Substitutions in an antibody Fv directed at a DUF3349 domain

The surface covered by the antibody Fv was a largely helical face of a DUF3349 domain-containing protein from Pseudomonadota. The heavy chain lay across the N-terminal and central segments, while the light chain reached toward an acidic helix further along the sequence.

Target: MGKKLSPEQNDLYKRVDEVLHYLWDPIGVSGVPEARDEYHSYLPVVFSMLIRDCPKNEISEYLVNIEVDSMGLPKNKINADSIADLLIQWKAKIFE

Starting Fv: VH: QVQLVQSEAEVKKPGSSVKVSCKASGGDDSFYFDSWVRQAPGQGLEWMGGILLVFGRTNYAQKFQGRVTITADKSTSTAYMELSSLRSEDTAVYYCARRDLLSGSRSYDDETYWGQGTLVTVSS VL: DIQMTQSPSSLSASVGDRVTITCRASQSIIKYLNWYQQKPGKAPKLLIYAASNLASGVPSRFSGSGSGTDFTLTISSLQPEDFATYYCQQFYNLRITFGQGTKVEIK

Backbone model:
């Protein structure tokens, strides 16, 4: 079946989970323990984009689309761009 | 090449459970999401759920939440789907499908491999 | 969950006809949309991935277009082997959904 992720891939996966939950958090659930898995249906997709070296604008577009179309919120492109940039910086840091 | 081989057809009585297996061969270490999709006679494709194999994390379609359980055994490269409280409308061909989440170079790229299907017939 | 609505549910066409099948998502899925072909007794076969890209070995008479909520599969000149059922499928997140299918029959 699928094998283990590398140590760097595992570290990145955990970091993406934390960034989505604590820093991006478009519906404001980071302080609610029962909502810890709120973004878990998107997490593997964002992780995959980072591993595949997808462009920043594709990651940001995905985040904005979740905000607007999945969650019914006003888009926050400036924040989504910042989150995508942070995720890419984390990938670069972990894989250096 | 990834090859998915499913367990043989089954005939079940209403109220019982069925567990269909999907054994993978070939392929390499990767980040797989394995789905189960069913198709009743003359009907369309219906996604039931899936499992992110590295972490054992499951996702279930709302319609099947509470009746379906998807598991995996890494040592045998086999995934399982168990559907409980069977009814006649659960008669269908059940497919496993494997998606490599790390293949390709774009966020939109997708390659999915399918098993041959397993017919489950629910009759009294 | 994201609902996928195909149109038409069935159609009859002759060899050589141009066939157009549409798929509408209940929310934007960007380009996270696949098209599958299925013949009786067989597993679905991927035709188009990411809305517009031909899968390996698929003839160029098949094409896909669209983004956001509205997507189209086109067969420019229908061939005898193209009589099948076609499904759109979103992979925007891990909660996958399919359209109800479009059966293409010989006229």
């Amino acid at each position: 079946m699928g094998k283990k992720l590398s140590p760097e891939q595992n570290d990145l996966y955990k970091r993406v989970d934390e960034v989505l939950h604590y820093l991006w958090d478009p519906i404001g659930v980071s302080g609610v323990p029962e909502a810890r898995d709120e973004y878990h249906s998107y997490l593997p997709v964002v992780f995959s984009m980072l591993i595949r070296d997808c462009p920043k604008n594709e990651i940001s577009e995905y985040l904005v689309n979740i905000e607007v179309d999945s969650m019914g919120l006003p888009k926050n492109k400036i924040n989504a761009d910042s989150i995508a940039d942070l995720l890419i910086q984390w990938k670069a840091k972990i894989f250096e | 090449q990834v090859q998915l081989v499913q367990s043989e057809a089954e005939v079940k009585k209403p109220g019982s459970s069925v567990k269909v297996s999907c054994k993978a061969s070939g392929g390499d270490d990767s980040f797989y999401f394995d789905s189960w999709v069913r198709q009743a006679p003359g009907q369309g494709l219906e996604w039931m759920g899936g499992i992110l194999l590295v972490f054992g994390r499951t996702n279930y379609a709302q319609k099947f939440q509470g009746r379906v359980t998807i598991t995996a055994d890494k040592s045998t490269s086999t995934a399982y789907m168990e559907l409980s409280s069977l009814r006649s409308e659960d008669t269908a061909v059940y497919y496993c499908a494997r998606r490599d989440l790390l293949s390709g170079s774009r966020s939109y790229d997708d390659e999915t491999y399918w098993g041959q299907g397993t017919l489950v017939t629910v009759s009294s | 969950d994201i609902q996928m609505t195909q149109s038409p549910s069935s159609l009859s066409a002759s060899v050589g006809d141009r066939v157009t099948i549409t798929c509408r998502a209940s929310q934007s899925i960007i380009k996270y949309l696949n098209w599958y072909q299925q013949k009786p007794g067989k597993a679905p076969k991927l035709l188009i991935y990411a809305a517009s890209n031909l899968a390996s070995g698929v003839p160029s008479r098949f094409s896909g277009s669209g983004s956001g909520t509205d997507f189209t599969l086109t067969i420019s000149s229908l061939q005898p082997e193209d009589f099948a059922t076609y499904y759109c499928q979103q992979f925007y997140n891990l909660r996958i959904t399919f359209g109800q299918g479009t059966k293409v029959e010989i006229k």

The structures and binding effects described here were predicted, not measured, and are at best plausible estimates. Binder residues carry the prefix H: or L: and are numbered sequentially along each chain; target residues have no prefix. Each mutant was compared with its parent, the best design up to that point.

(1) H:Y32→H/H:L101→S was predicted to be severely damaging. In the parent, H:Y32 only grazed G2, whereas the backbone of H:L101 in CDR-H3 hydrogen-bonded to S48 and R52. The mutant could not be placed reliably on the target, and neither substitution could be blamed individually.

(2) H:S103→N/L:S28→T made the modelled interaction much weaker. H:S103 had bonded through its backbone to R52, and L:S28 in CDR-L1 to N65 and D69. Larger side chains may have disturbed these close approaches, but no dependable complex emerged to show this.

(3) L:I30→R was computed to be highly unfavorable. The CDR-L1 isoleucine had rested against E61, Y62 and N65, and the mutant's binding geometry was uncertain. A long, charged side chain probably suited this site poorly, despite the neighboring glutamate.

Wait-free comparison of the remaining text is impossible without its figures, so the full account follows with each in place.

Substitutions in an antibody Fv directed at a DUF3349 domain, continued with figures

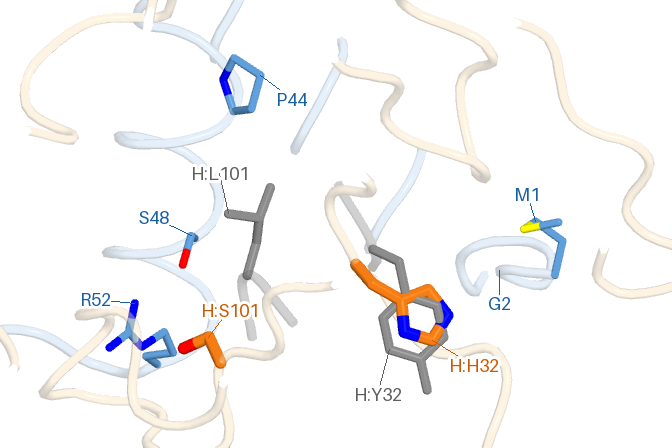
H:Y32→H/H:L101→S is overlaid on the parent's pose near G2, S48 and R52, with old side chains gray, new ones orange and target residues blue. In every panel, a dashed line is a polar contact in that particular model; only those that persist from model to model count as bonds in the text.



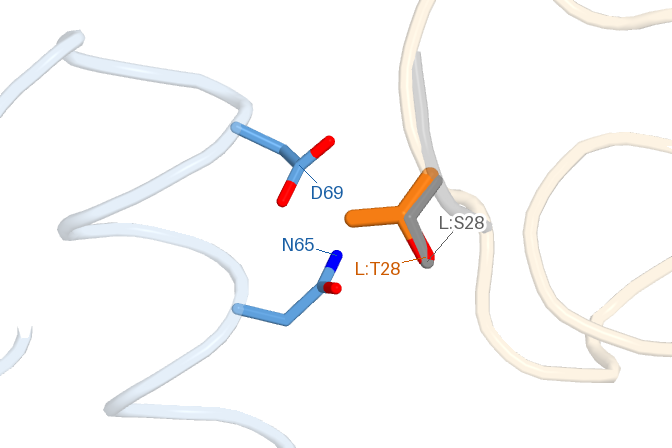
L:S28→T is overlaid on the parent's pose beside N65 and D69.



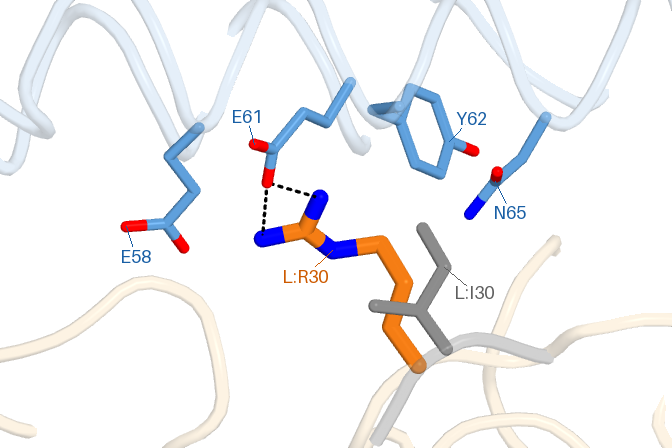
L:I30→R is shown with E58, E61, Y62 and N65.

(4) H:F55→R was predicted to be advantageous and was carried forward. The CDR-H2 phenylalanine had lain against L5 and Y13. Arginine gave up L5, kept Y13 and added a hydrogen bond to N10, suggesting that this site suited a long side chain with a polar tip.

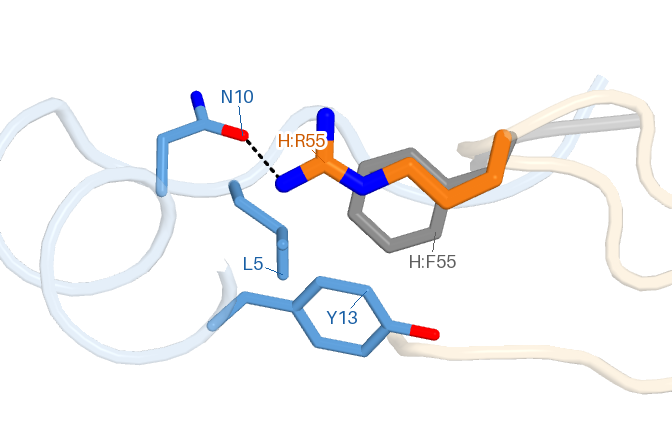
H:F55→R is shown with L5, N10 and Y13.

(5) With H:V54→I, the modelled interaction became weaker. Valine in CDR-H2 had contacted L5, and isoleucine reached both K4 and L5. The contacts therefore did not explain the loss.

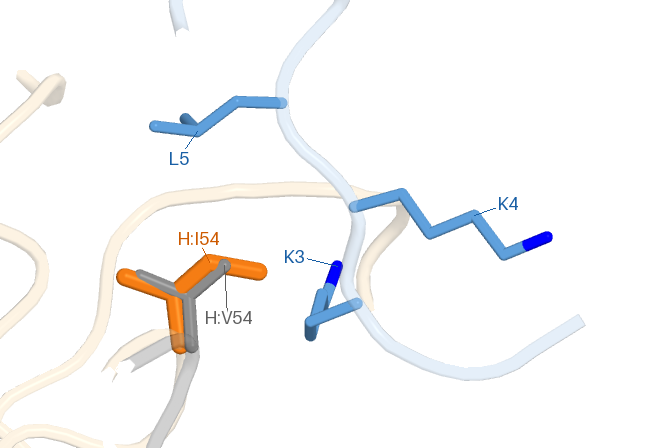
H:V54→I is shown with K3, K4 and L5.

(6) H:D109→G was computed to be strongly unfavorable. The aspartate had made no persistent target contact, and glycine merely brushed R52. However, H:L101 and H:S103 lost their backbone hydrogen bonds to R52, and H:R106 its salt bridge to E58. Glycine's flexibility plausibly loosened the CDR-H3 conformation that presented these groups.

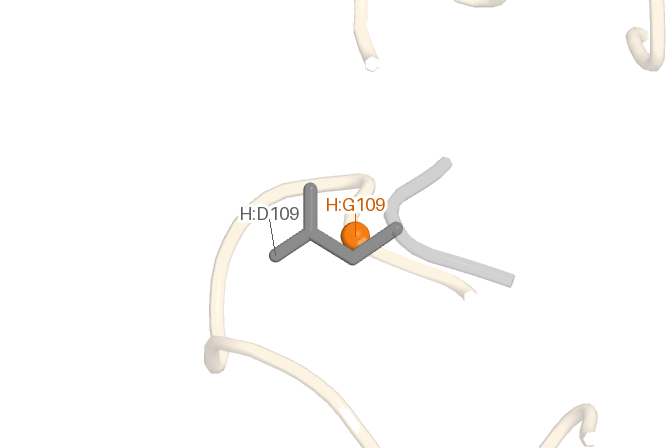
H:D109→G is shown with no target residue near enough to draw.

(7) H:D100→P was predicted to be very damaging. This aspartate also lacked a stable target contact, yet the mutant had no credible placement. Proline restricts the backbone and removes an amide hydrogen, which may have distorted the base of CDR-H3.

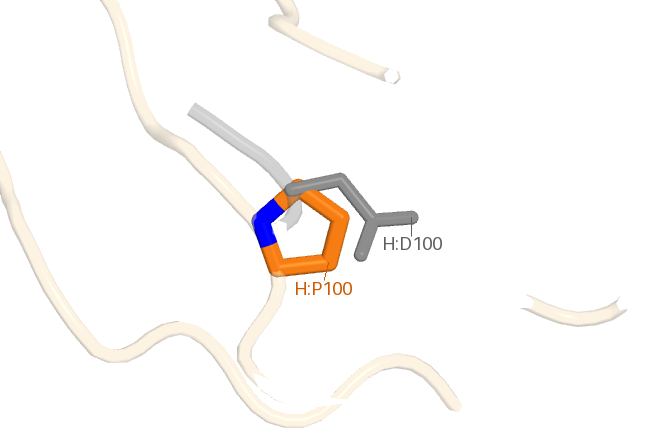
H:D100→P is shown without target residues.

(8) H:Y32→S/H:S103→H weakened the modelled interaction. Neither residue at H:32 engaged the target consistently, and histidine preserved the backbone bond to R52. Neighboring H:L102 lost contact with S48, hinting at a loop shift that either substitution could have caused.

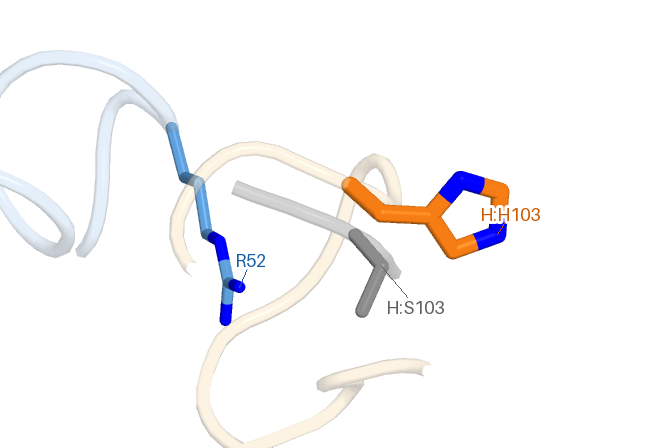
H:S103→H is shown with R52.

(9) H:R99→K was computed to be markedly unfavorable. Arginine had only skimmed V45, and lysine found no lasting partner. The backbone bonds from H:L101, H:S103 and H:R106 to R52 disappeared, so the guanidinium group may have supported CDR-H3 in a way that positive charge alone could not.

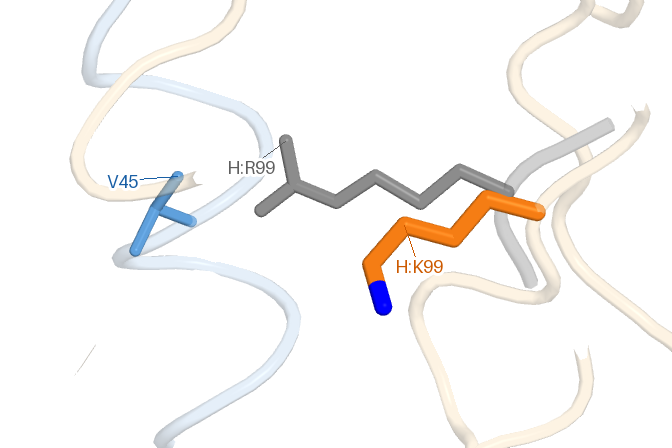
H:R99→K is shown with V45.

(10) H:D29→M was predicted to be damaging. A marginal CDR-H1 contact with K3 was exchanged for packing against G2. Losing a negative charge beside the target's lysine-bearing N-terminus may have outweighed the new contact.

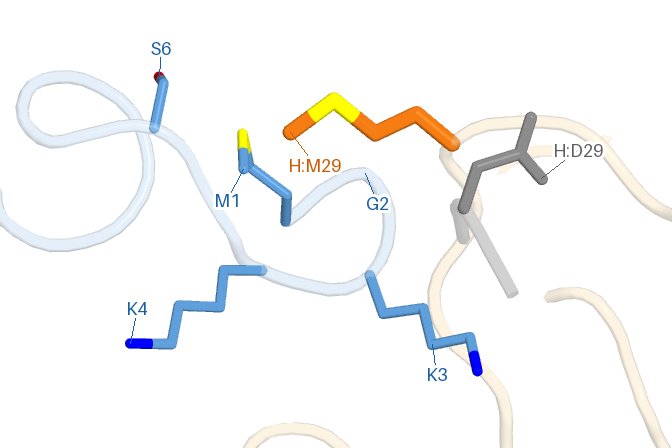
H:D29→M is shown with M1, G2, K3, K4 and S6.

(11) L:Q27→T left the modelled interaction far weaker. Glutamine had contacted D69 and S70 and hydrogen-bonded to the latter. Threonine retained only D69, and L:S28 lost its backbone bond to that residue. The shorter, branched side chain apparently could not span the site.

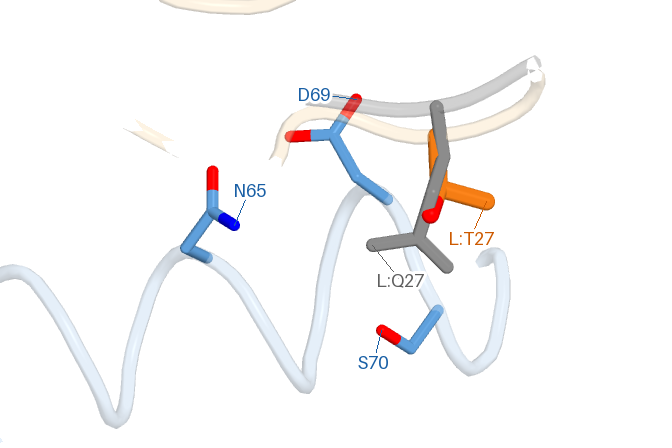
L:Q27→T is shown with N65, D69 and S70.

(12) H:D110→W/L:L94→P was predicted to be severely damaging. H:D110 had formed a salt bridge with R52, while L:L94 lay against S41 and P44 and shared a backbone hydrogen bond with S41. No trustworthy complex was obtained. Loss of the charge, proline's constraint on the backbone, or both could have been responsible.

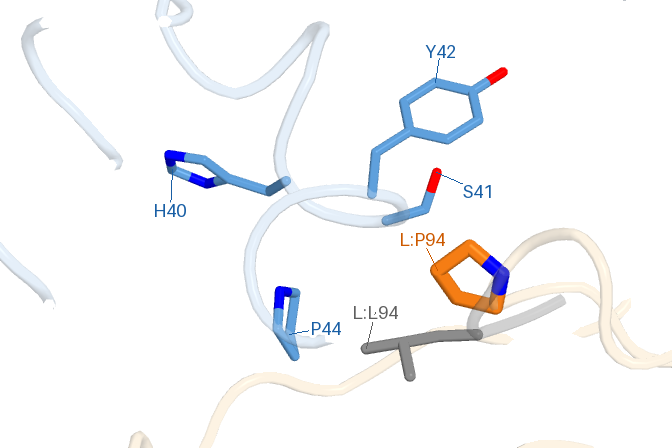
L:L94→P is overlaid on the parent's pose near H40, S41, Y42 and P44.

(13) L:Y92→F was computed to be favorable and joined H:F55→R in the parent. Removing the hydroxyl in CDR-L3 cost hydrogen bonds to N65 and the I66 backbone. Phenylalanine kept the backbone bond to Y62, still nestled against Y62, N65 and I66, and also reached Y42. Ring packing evidently may matter more here than the hydroxyl, which is costly to remove from water.

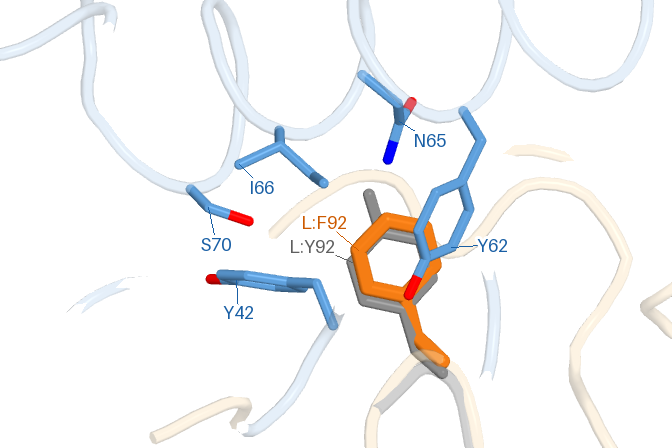
L:Y92→F is shown with Y42, Y62, N65 and I66.

(14) H:G104→S/L:N93→S made the modelled interaction much weaker. Neither serine held a target contact, whereas glycine had grazed R52 and asparagine had rested on S41 and Y42. Elsewhere, H:R57 gained a salt bridge to D37, but H:D29 parted from K3, H:L52 from Y13 and H:R55 from N10. These distant changes suggested a shift of the Fv, attributable to neither substitution alone.

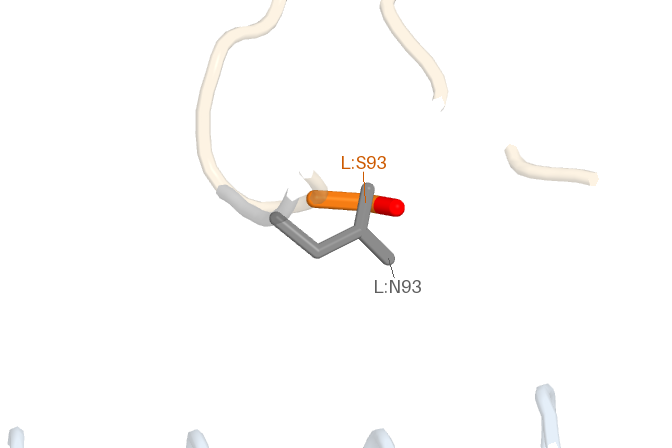
L:N93→S is shown with the parent overlaid on the mutant's pose and no target residues drawn.

(15) H:L101→M/L:I30→L strengthened the modelled interaction, and both substitutions were retained. Methionine preserved the backbone bonds to S48 and R52 and added packing against P44 and V45. Leucine touched E61, Y62 and N65, as isoleucine had. Methionine's flexible, nonpolar reach was a plausible explanation, but the substitutions were not tested separately.

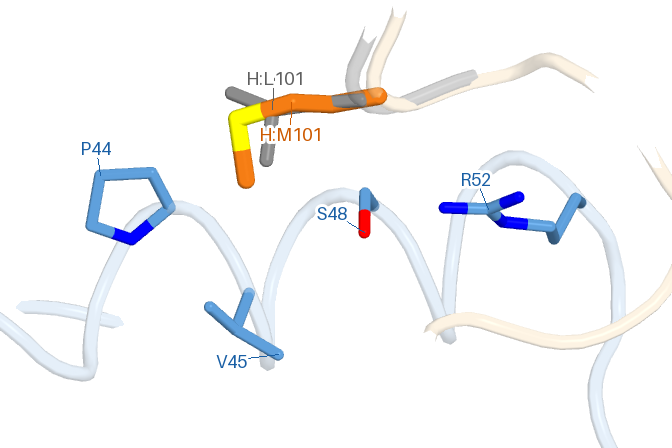
H:L101→M is shown with P44, V45, S48 and R52.

(16) H:Y32→F/H:G104→S was computed to be unfavorable. Phenylalanine gained contact with M1, and the backbones of H:S104 and H:D109 bonded to R52. In exchange, H:S103 lost its backbone bond to R52, and H:S107 its backbone bond to E58. The rearranged CDR-H3 network may have been poorer, although the individual effects were unresolved.

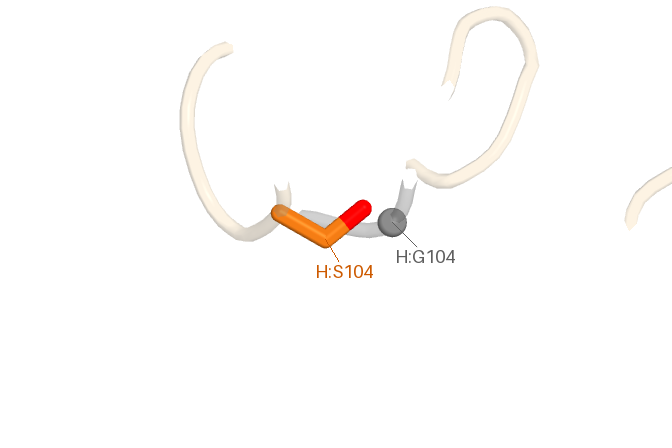
H:G104→S is shown without target residues.

The best design was mutant 15, carrying H:F55→R/H:L101→M/L:I30→L/L:Y92→F. Its interface was predicted with confidence, and its modelled interaction was far stronger than that of the starting Fv.

Final Fv: VH: QVQLVQSEAEVKKPGSSVKVSCKASGGDDSFYFDSWVRQAPGQGLEWMGGILLVRGRTNYAQKFQGRVTITADKSTSTAYMELSSLRSEDTAVYYCARRDMLSGSRSYDDETYWGQGTLVTVSS VL: DIQMTQSPSSLSASVGDRVTITCRASQSILKYLNWYQQKPGKAPKLLIYAASNLASGVPSRFSGSGSGTDFTLTISSLQPEDFATYYCQQFFNLRITFGQGTKVEIK

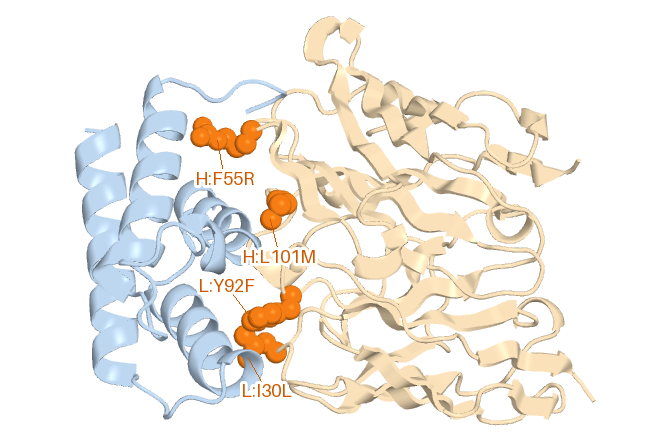
The final complex is shown with the target pale blue, the binder pale orange and the substituted side chains as orange spheres.

Overall, the predictions favored a CDR-H3 that presented its backbone to S48, R52 and E58, with H:R106 and H:D110 providing complementary charges. They favored keeping H:R99, H:D100 and H:D109, probably to preserve loop shape. In CDR-H2 they preferred arginine at H:55 for N10 and Y13, and valine over isoleucine at H:54. In the light chain they preferred phenylalanine at L:92 between Y42, Y62 and I66, and glutamine at L:27 for S70. Nonpolar methionine at H:101 and leucine at L:30 were favored as a pair. The predictions argued against arginine at L:30, methionine in place of H:D29, and glycine or proline in place of the supporting CDR-H3 aspartates, however little those residues touched the target.